The target is a class I SAM-dependent methyltransferase from Nostoc.

Target sequence: MFLVFLGIIYSLEVPKSVVEIGCGTGKNTLLLSQIAMKVCAIDFSAQMIEKAKEKVRSANVVFLTEDITKQWTCGNESADLVTCNLVLEHIEDLSLIFSEASRVLVKGGYFFICELHPFKQYQGTKANFQRQQESIEIPAFVHHLSEFFNTAKLHGFLLEDFKEWWHEQDKNKPPRLVSILLRM

Starting minibinder: MSQQDLDILYNVLKKNLPGGKNFLRTYFPSTSEETYERFAAYVESASPEEFTEEALRRFFDPEDLRRFFSQ

The two are predicted to dock like this:
């Protein structure tokens, strides 16, 4: 995951303003803080934000505890990059996320998404079902690849890059991750 | 660590090596400045095929490498 994010971020021109959706404990936030002029890191968990603040003490980072399924605090055309890693699998309706990403991005800005590959979720349905029944904690939704592309198109995004990622031991198995780079 | 991970790191370093010292210090804090300089020279000359886990162990602490690639 981190290496996928690293590779994409370093392939772009240095962003001035980044909105990070679902920052968790700040793993990717730390990287963003070193390359961007400012970072707005958002997570709905105050506990995750507290841990992220301990890890990332850079003055150019602002942490917000917010529900990303609501209208985001960020203003129109205020960011050149929006990032979203392992978050959308917990969101049933992607339309609001893509609508808000479109609203906050400048023209020519990027929306980066990295998620669990849906094919692995299809294959793991029985294992995920048993795991969910034994320790049901966070809902997960399977989003088909076409759903990401169709939703992106509806909100004015163009596909810039699309990659699938394997763990080395899984070469004869489906990819574990998908990364999608979109442009306004 | 996978070959895709190694390829990613190689490409990042080839593109951004002159500006990469803050990155390396953040994720490989045990490494001396002289070793960073030797690593920079290695990356300048190395082909993608030469950029292996074994090669990286010549420059970086094994625990730092493990943490970096397991993130």
């Amino acid at each position: 995951m981190f290496l996928v994010f690293l590779g994409i971020i370093y392939s772009l021109e240095v962003p001035k303003s980044v909105v990070e959706i679902g920052c968790g404990t700040g793993k990717n936030t730390l990287l963003l803080s070193q390359i961007a002029m400012k970072v707005c890191a958002i997570d709905f968990s105050a506990q995750m934000i507290e841990k992220a603040k301990e890890k990332v003490r850079s003055a150019n980072v602002v942490f917000l505890t917010e529900d990303i399924t609501k209208q985001w605090t960020c203003g129109n055309e205020s960011a050149d990059l929006v990032t979203c890693n392992l978050v959308l699998e917990h969101i049933e309706d992607l339309s609001l996320i893509f609508s808000e990403a479109s609203r906050v991005l400048v023209k020519g800005g990027y929306f980066f998404i990295c998620e669990l590959h849906p094919f692995k979720q299809y294959q793991g349905t029985k294992a995920n079902f048993q795991r969910q029944q034994e320790s049901i904690e966070i809902p997960a939704f399977v989003h088909h690849l076409s759903e990401f592309f169709n939703t992106a198109k509806l909100h004015g995004f163009l596909l810039e890059d699309f990659k699938e990622w394997w763990h080395e031991q899984d070469k004869n198995k489906p990819p574990r991750l998908v990364s999608i780079l979109l442009r306004m | 660590m996978s070959q895709q991970d190694l390829d990613i790191l190689y490409n990042v370093l080839k593109k951004n090596l002159p500006g990469g010292k803050n990155f390396l210090r953040t994720y490989f804090p045990s490494t001396s400045e002289e070793t960073y300089e030797r690593f920079a020279a290695y990356v300048e000359s190395a082909s993608p095929e030469e950029f292996t886990e074994e090669a990286l162990r010549r420059f970086f602490d094994p625990e730092d490498l493990r943490r970096f690639f397991s993130q």

All structures and outcomes here are computational, so each effect on binding is predicted rather than measured in an experiment.

## Trial 1: Position 15

We begin with the binder's Lys15 to Arg, and the calculation is indifferent. In the binder's first helix, lysine hydrogen-bonds to the backbone of the target's Tyr10 and Ser11. Arginine keeps the Ser11 bond and rests against that residue, but lets go of Tyr10. The two long, positive side chains seem to serve about equally, and the starting design remains the incumbent, our best so far.

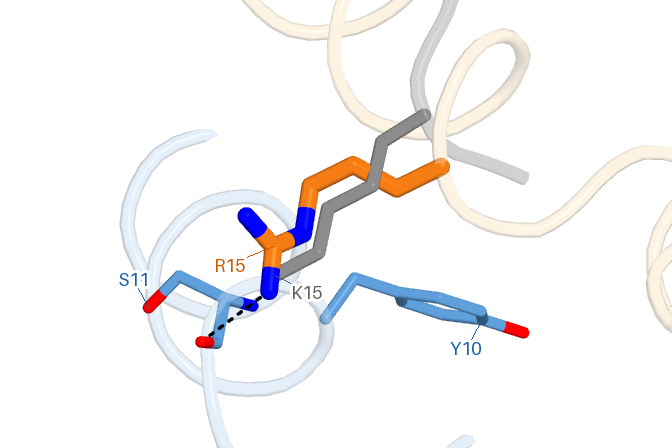
Lys15 to Arg beside the target's Tyr10 and Ser11, with the old side chain in gray, the new in orange and target residues in blue. Here and below, any dashes link polar atoms that lie close in one sampled model; the description keeps to bonds found in a majority of the models.

## Trial 2: Position 9

Leu9 to Val, in the same binder helix, makes no appreciable difference to the calculation. Leucine has no lasting contact with the target here, and the smaller valine only grazes the target's Leu3. Little is lost or gained, and we keep leucine.

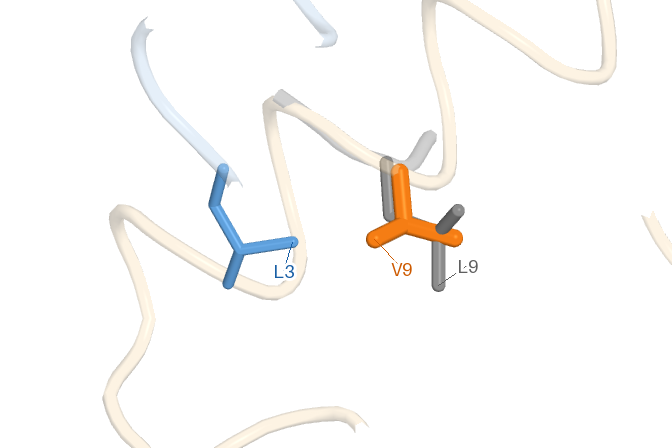
Leu9 to Val near the target's Leu3.

## Trial 3: Position 16

The binder's Asn16 to His is favored by the calculation. Asparagine already lies against the target's Tyr10. Histidine stays there and adds a hydrogen bond to that residue's backbone, so its advantage is plausibly a ring that can both pack and bond. Elsewhere, the binder's Val12 loses the target's Leu6, and its Thr26 stops packing against Gln34. Even so, the His16 design becomes the incumbent.

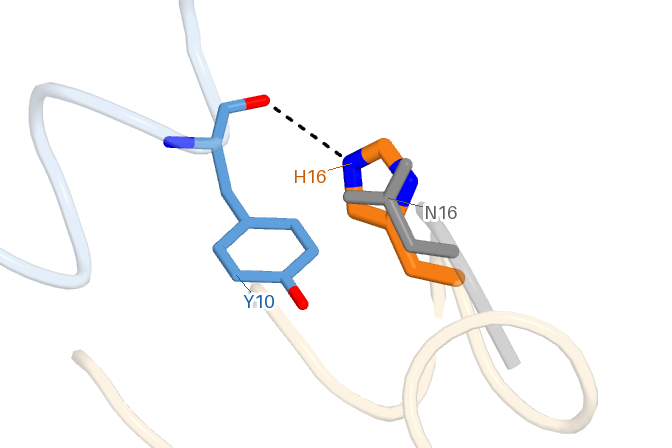
Asn16 to His against the target's Tyr10.

## Trial 4: Positions 19, 26 and 27

Now we change the binder's Gly19 to Arg, Thr26 to Val and Tyr27 to Phe, and the calculation favors the combination. Glycine had no stable contact, whereas arginine reaches the target's Tyr10 and Val14. Valine gives up threonine's hydrogen bond to the target's Gln34, packing against it as well as Leu30. Phenylalanine keeps tyrosine's contacts with the target's Phe2 and Leu30 and adds Leu31.

The binder's Phe23 also gains Leu31, and the backbones of its Arg67 and Phe68 now bond to the target's Lys27, although its Gln71 leaves Phe2. Shedding hydroxyl groups may suit this oily patch, but we cannot credit any one mutation. All three go forward.

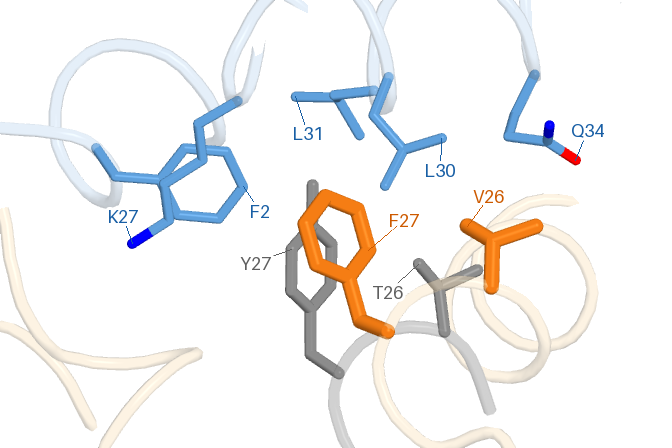
Tyr27 to Phe and Thr26 to Val, with the target's Phe2, Lys27, Leu30, Leu31 and Gln34.

## Trial 5: Positions 2, 22 and 23

Ser2 to Lys, Asn22 to Glu and Phe23 to Val are together strongly disfavored by the calculation. It can no longer place the binder reliably, so we have only the old contacts to reason from. Ser2, in a loop, brushes the target's Glu168, and Asn22 brushes Gln34. The binder's Phe23 does much more, spanning the target's Leu6, Tyr10, Leu31 and Gln34. Valine may be too short for that job, though the two new charges could also matter. The incumbent stands.

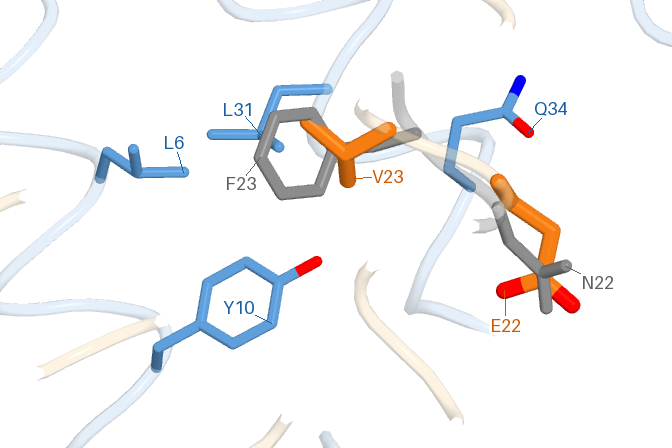
Phe23 to Val and Asn22 to Glu, with the target's Leu6, Tyr10, Leu31 and Gln34.

## Trial 6: Positions 16, 19 and 69

Take the binder's His16 to Tyr, Arg19 to Thr and Phe69 to Leu: the calculation strongly disfavors the set. No dependable model of the complex emerges. In the incumbent, His16 and Arg19 both engage the target's Tyr10, while Phe69, in the binder's fourth helix, covers the target's Leu3. Disturbing both areas at once may be too much, but the blame cannot be divided. We keep none of these mutations.

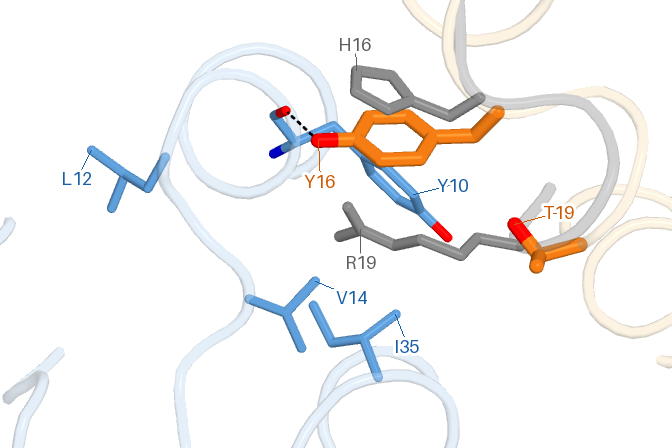
His16 to Tyr and Arg19 to Thr, with the target's Tyr10, Leu12, Val14 and Ile35.

## Trial 7: Positions 23, 27 and 70

With the binder's Phe23 to Tyr, Phe27 to Thr and Ser70 to Trp, the design is heavily disfavored by the calculation. Its placement on the target becomes uncertain. Both phenylalanines had been lying on the target's largely hydrophobic helical surface, sharing Leu31, and both replacements bring a hydroxyl there. Tryptophan adds bulk to the binder's tail, where the backbone of Ser70 bonds to the target's Lys27. Any of these could contribute, and the incumbent stays.

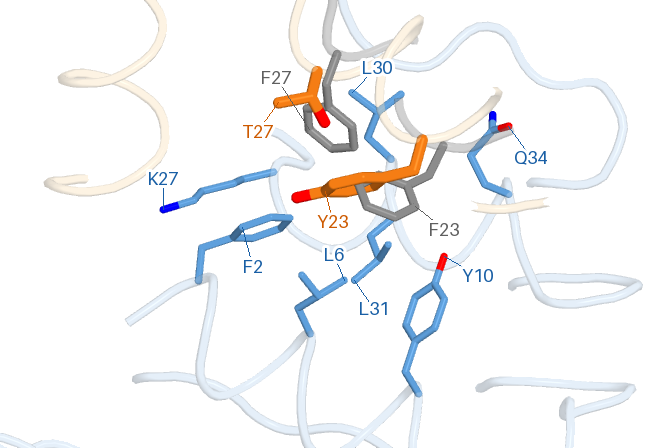
Phe23 to Tyr and Phe27 to Thr, with the target's Phe2, Leu6, Tyr10, Lys27, Leu30, Leu31 and Gln34.

## Trial 8: Positions 4, 20 and 23

Next come Gln4 to Met, Gly20 to Met and Phe23 to Leu, all in the binder's first helix, and the calculation favors them as a group. Met4 lies against the target's Trp165, as glutamine did. Met20 packs against the target's Tyr10, which glycine scarcely reached. Leu23 lets go of the target's Leu6 but holds Tyr10, Leu31 and Gln34.

The binder's Ile8 and Leu9 gain the target's Val4 and Leu3, respectively, while its Phe27 loses Leu31. Flexible, oily side chains may fit well against the target's aromatic rings, and position 23 evidently needs no ring of its own in this setting. This is our new incumbent.

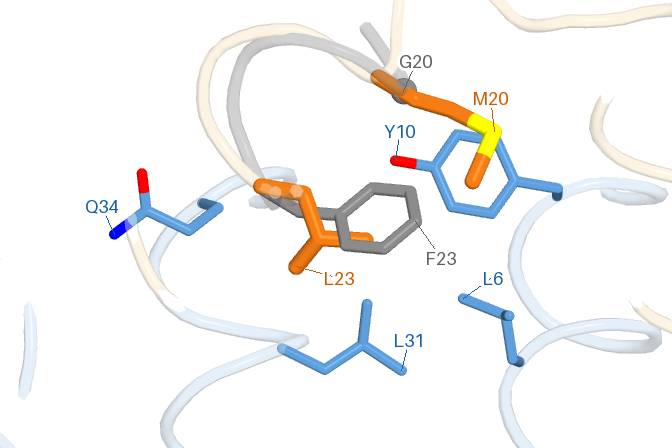
Phe23 to Leu and Gly20 to Met, with the target's Leu6, Tyr10, Leu31 and Gln34.

## Trial 9: Positions 3 and 71

The binder's Gln3 to Arg and Gln71 to Asp are jointly favored by the calculation. Position 3 only skims the target's Gln169, before and after. At the binder's tip, aspartate keeps glutamine's packing against the target's Met1 and adds hydrogen bonds to the backbone of Met1 and Phe2. A carboxylate is a good partner for exposed backbone amino groups, making Asp71 the likelier contributor, although it is not tested alone. Both mutations join the incumbent.

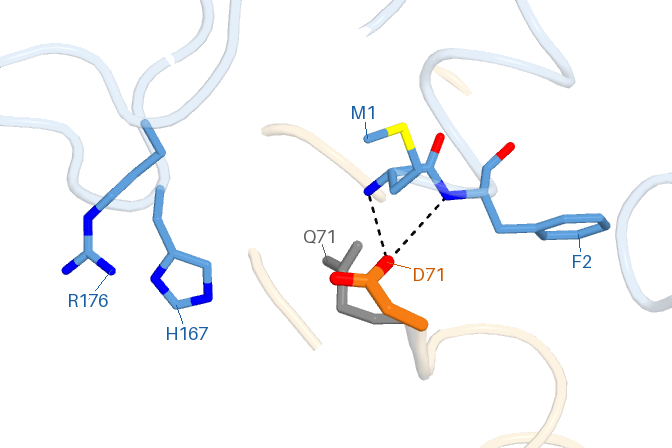
Gln71 to Asp, with the target's Met1, Phe2, His167 and Arg176.

## Trial 10: Positions 12, 19 and 27

For the binder's Val12 to Arg, Arg19 to Val and Phe27 to Tyr, the result is a design strongly disfavored by the calculation. It yields no trustworthy binding arrangement. Val12 and Arg19 both pack against the target's Tyr10 in the incumbent, and exchanging them might crowd one side while leaving a gap on the other. Tyr27 also restores a hydroxyl near the target's Phe2 and Leu30. These effects cannot be separated, and we discard the set.

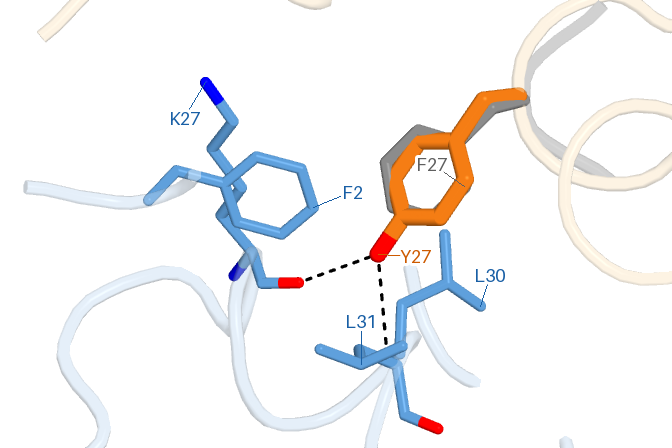
Phe27 to Tyr, with the target's Phe2, Lys27, Leu30 and Leu31.

## Trial 11: Position 68

On its own, the binder's Phe68 to Val is sharply disfavored by the calculation. The backbone bond to the target's Lys27 survives, but the packing against Phe2 and Leu3 disappears. Other binder residues find new target partners: Met4 meets Trp166, Phe27 meets Leu31 and Phe69 meets Phe2. That does not compensate, which suggests that position 68 needs a large hydrophobic side chain. Phenylalanine stays.

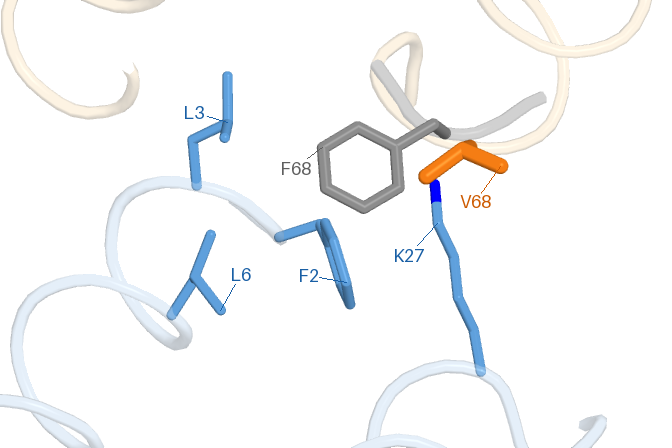
Phe68 to Val, with the target's Phe2, Leu3, Leu6 and Lys27.

## Trial 12: Positions 27, 68 and 71

Here the binder takes Phe27 to Tyr, Phe68 to Lys and Asp71 to Glu, and the calculation disfavors this by a wide margin. Tyr27 keeps the target's Phe2 and Leu30 but loses Lys27. Lys68 makes only glancing contact with the target's Phe2 and Lys27. Glu71 abandons the target's Met1 and Phe2, bonding to Lys27 through its own backbone.

The binder's Arg67, position 68 and Ser70 all lose their backbone bonds to that lysine. New contacts from the binder's Arg19 and Phe69 do not make up the difference. Losing the ring at 68 fits the previous trial, though it is not isolated here. We keep the incumbent.

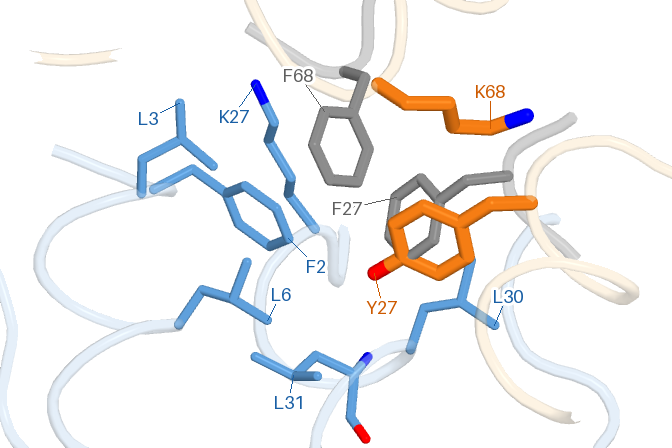
Phe27 to Tyr and Phe68 to Lys, with the target's Phe2, Leu3, Leu6, Lys27, Leu30 and Leu31.

## Trial 13: Position 27

The binder's Phe27 to Ile is strongly disfavored by the calculation. Of the target's Phe2, Lys27 and Leu30, isoleucine retains only Phe2. The binder's Val26 also loses the target's Gln34, and its Phe68 trades Leu3 for Leu30, while its Val12 and Met20 gain Leu6. Being hydrophobic is apparently not enough at this position, and Phe27 remains.

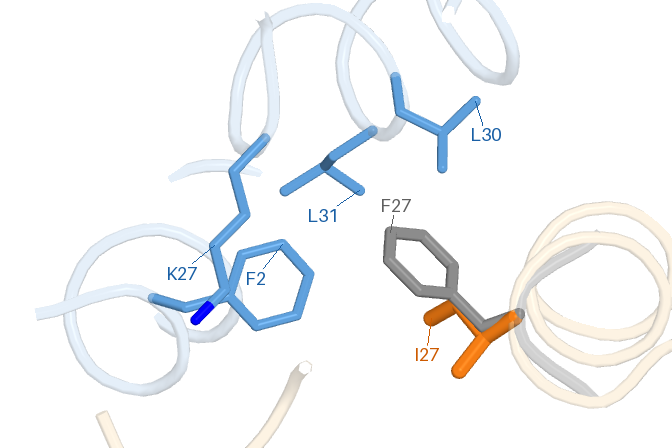
Phe27 to Ile, with the target's Phe2, Lys27, Leu30 and Leu31.

## Trial 14: Position 27

The binder's Phe27 to Glu is neither favored nor disfavored by the calculation. Glutamate hardly reaches the target's Phe2 and Leu30. The surroundings shift much as with isoleucine: the binder's Val26 loses Gln34, its Phe68 loses Leu3, and its Val12 and Met20 gain Leu6. The binder's Arg19 also bonds to the backbone of the target's Tyr10.

The contacts do not explain why glutamate is tolerated and isoleucine is not. Attraction to the target's Lys27 is conceivable, but no such contact appears. The incumbent is unchanged.

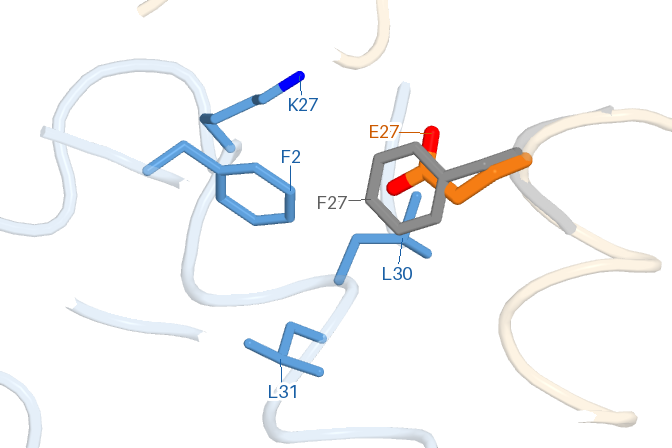
Phe27 to Glu, with the target's Phe2, Lys27, Leu30 and Leu31.

## Trial 15: Positions 16, 27 and 69

His16 to Ile, Phe27 to Leu and Phe69 to Met leave the binder heavily disfavored by the calculation. No reliable complex is predicted. Isoleucine's side chain cannot make histidine's hydrogen bond to the target's Tyr10, and the other mutations remove rings that lay against the target's Phe2 and Leu3. We cannot tell which matters most, and none is kept.

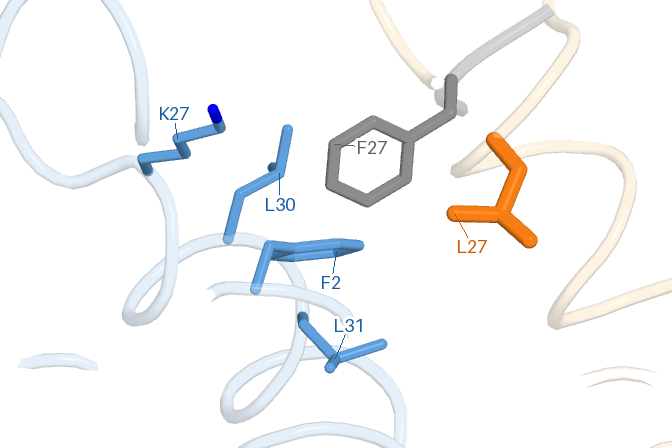
Phe27 to Leu, with the target's Phe2, Lys27, Leu30 and Leu31.

## What the target asks of a binder

The best design is the incumbent from trial 9, strongly favored over the start by the calculation and with a confidently predicted interface.

Final sequence: MSRMDLDILYNVLKKHLPRMKNLLRVFFPSTSEETYERFAAYVESASPEEFTEEALRRFFDPEDLRRFFSD

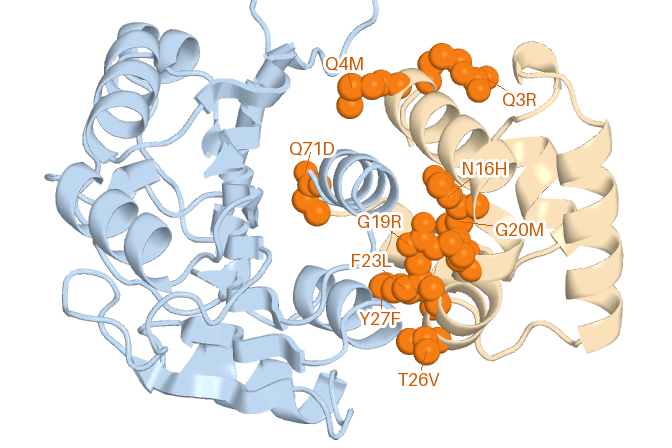
The final complex, with the target in pale blue, the binder in pale orange and side chains that differ from the start as orange spheres.

The predictions favor hydrophobic cover for the target's Phe2 and Leu3. The binder's Phe68 is the clearest requirement, with Ile8, Leu9 and Phe69 alongside it on Leu3, and Met4 and Ile8 reaching Trp165. Around the target's Tyr10, they favor His16, which both packs and hydrogen-bonds, in the company of Val12, Arg19 and Met20.

Along the target's Leu30, Leu31 and Gln34, the preferred design uses the nonpolar Leu23, Val26 and Phe27, though glutamate does about as well at 27. The binder's tail supplies polar contacts, with backbone bonds to the target's Lys27 and the short, acidic Asp71 at Met1 and Phe2. Of the mutations retained, only Asn16 to His is tried and favored by itself.

The predictions argue against valine at binder position 68 and isoleucine at 27. More tentatively, since these mutations come in groups, they also argue against replacing His16 or Phe69, shortening Arg19, or putting valine or tyrosine at position 23.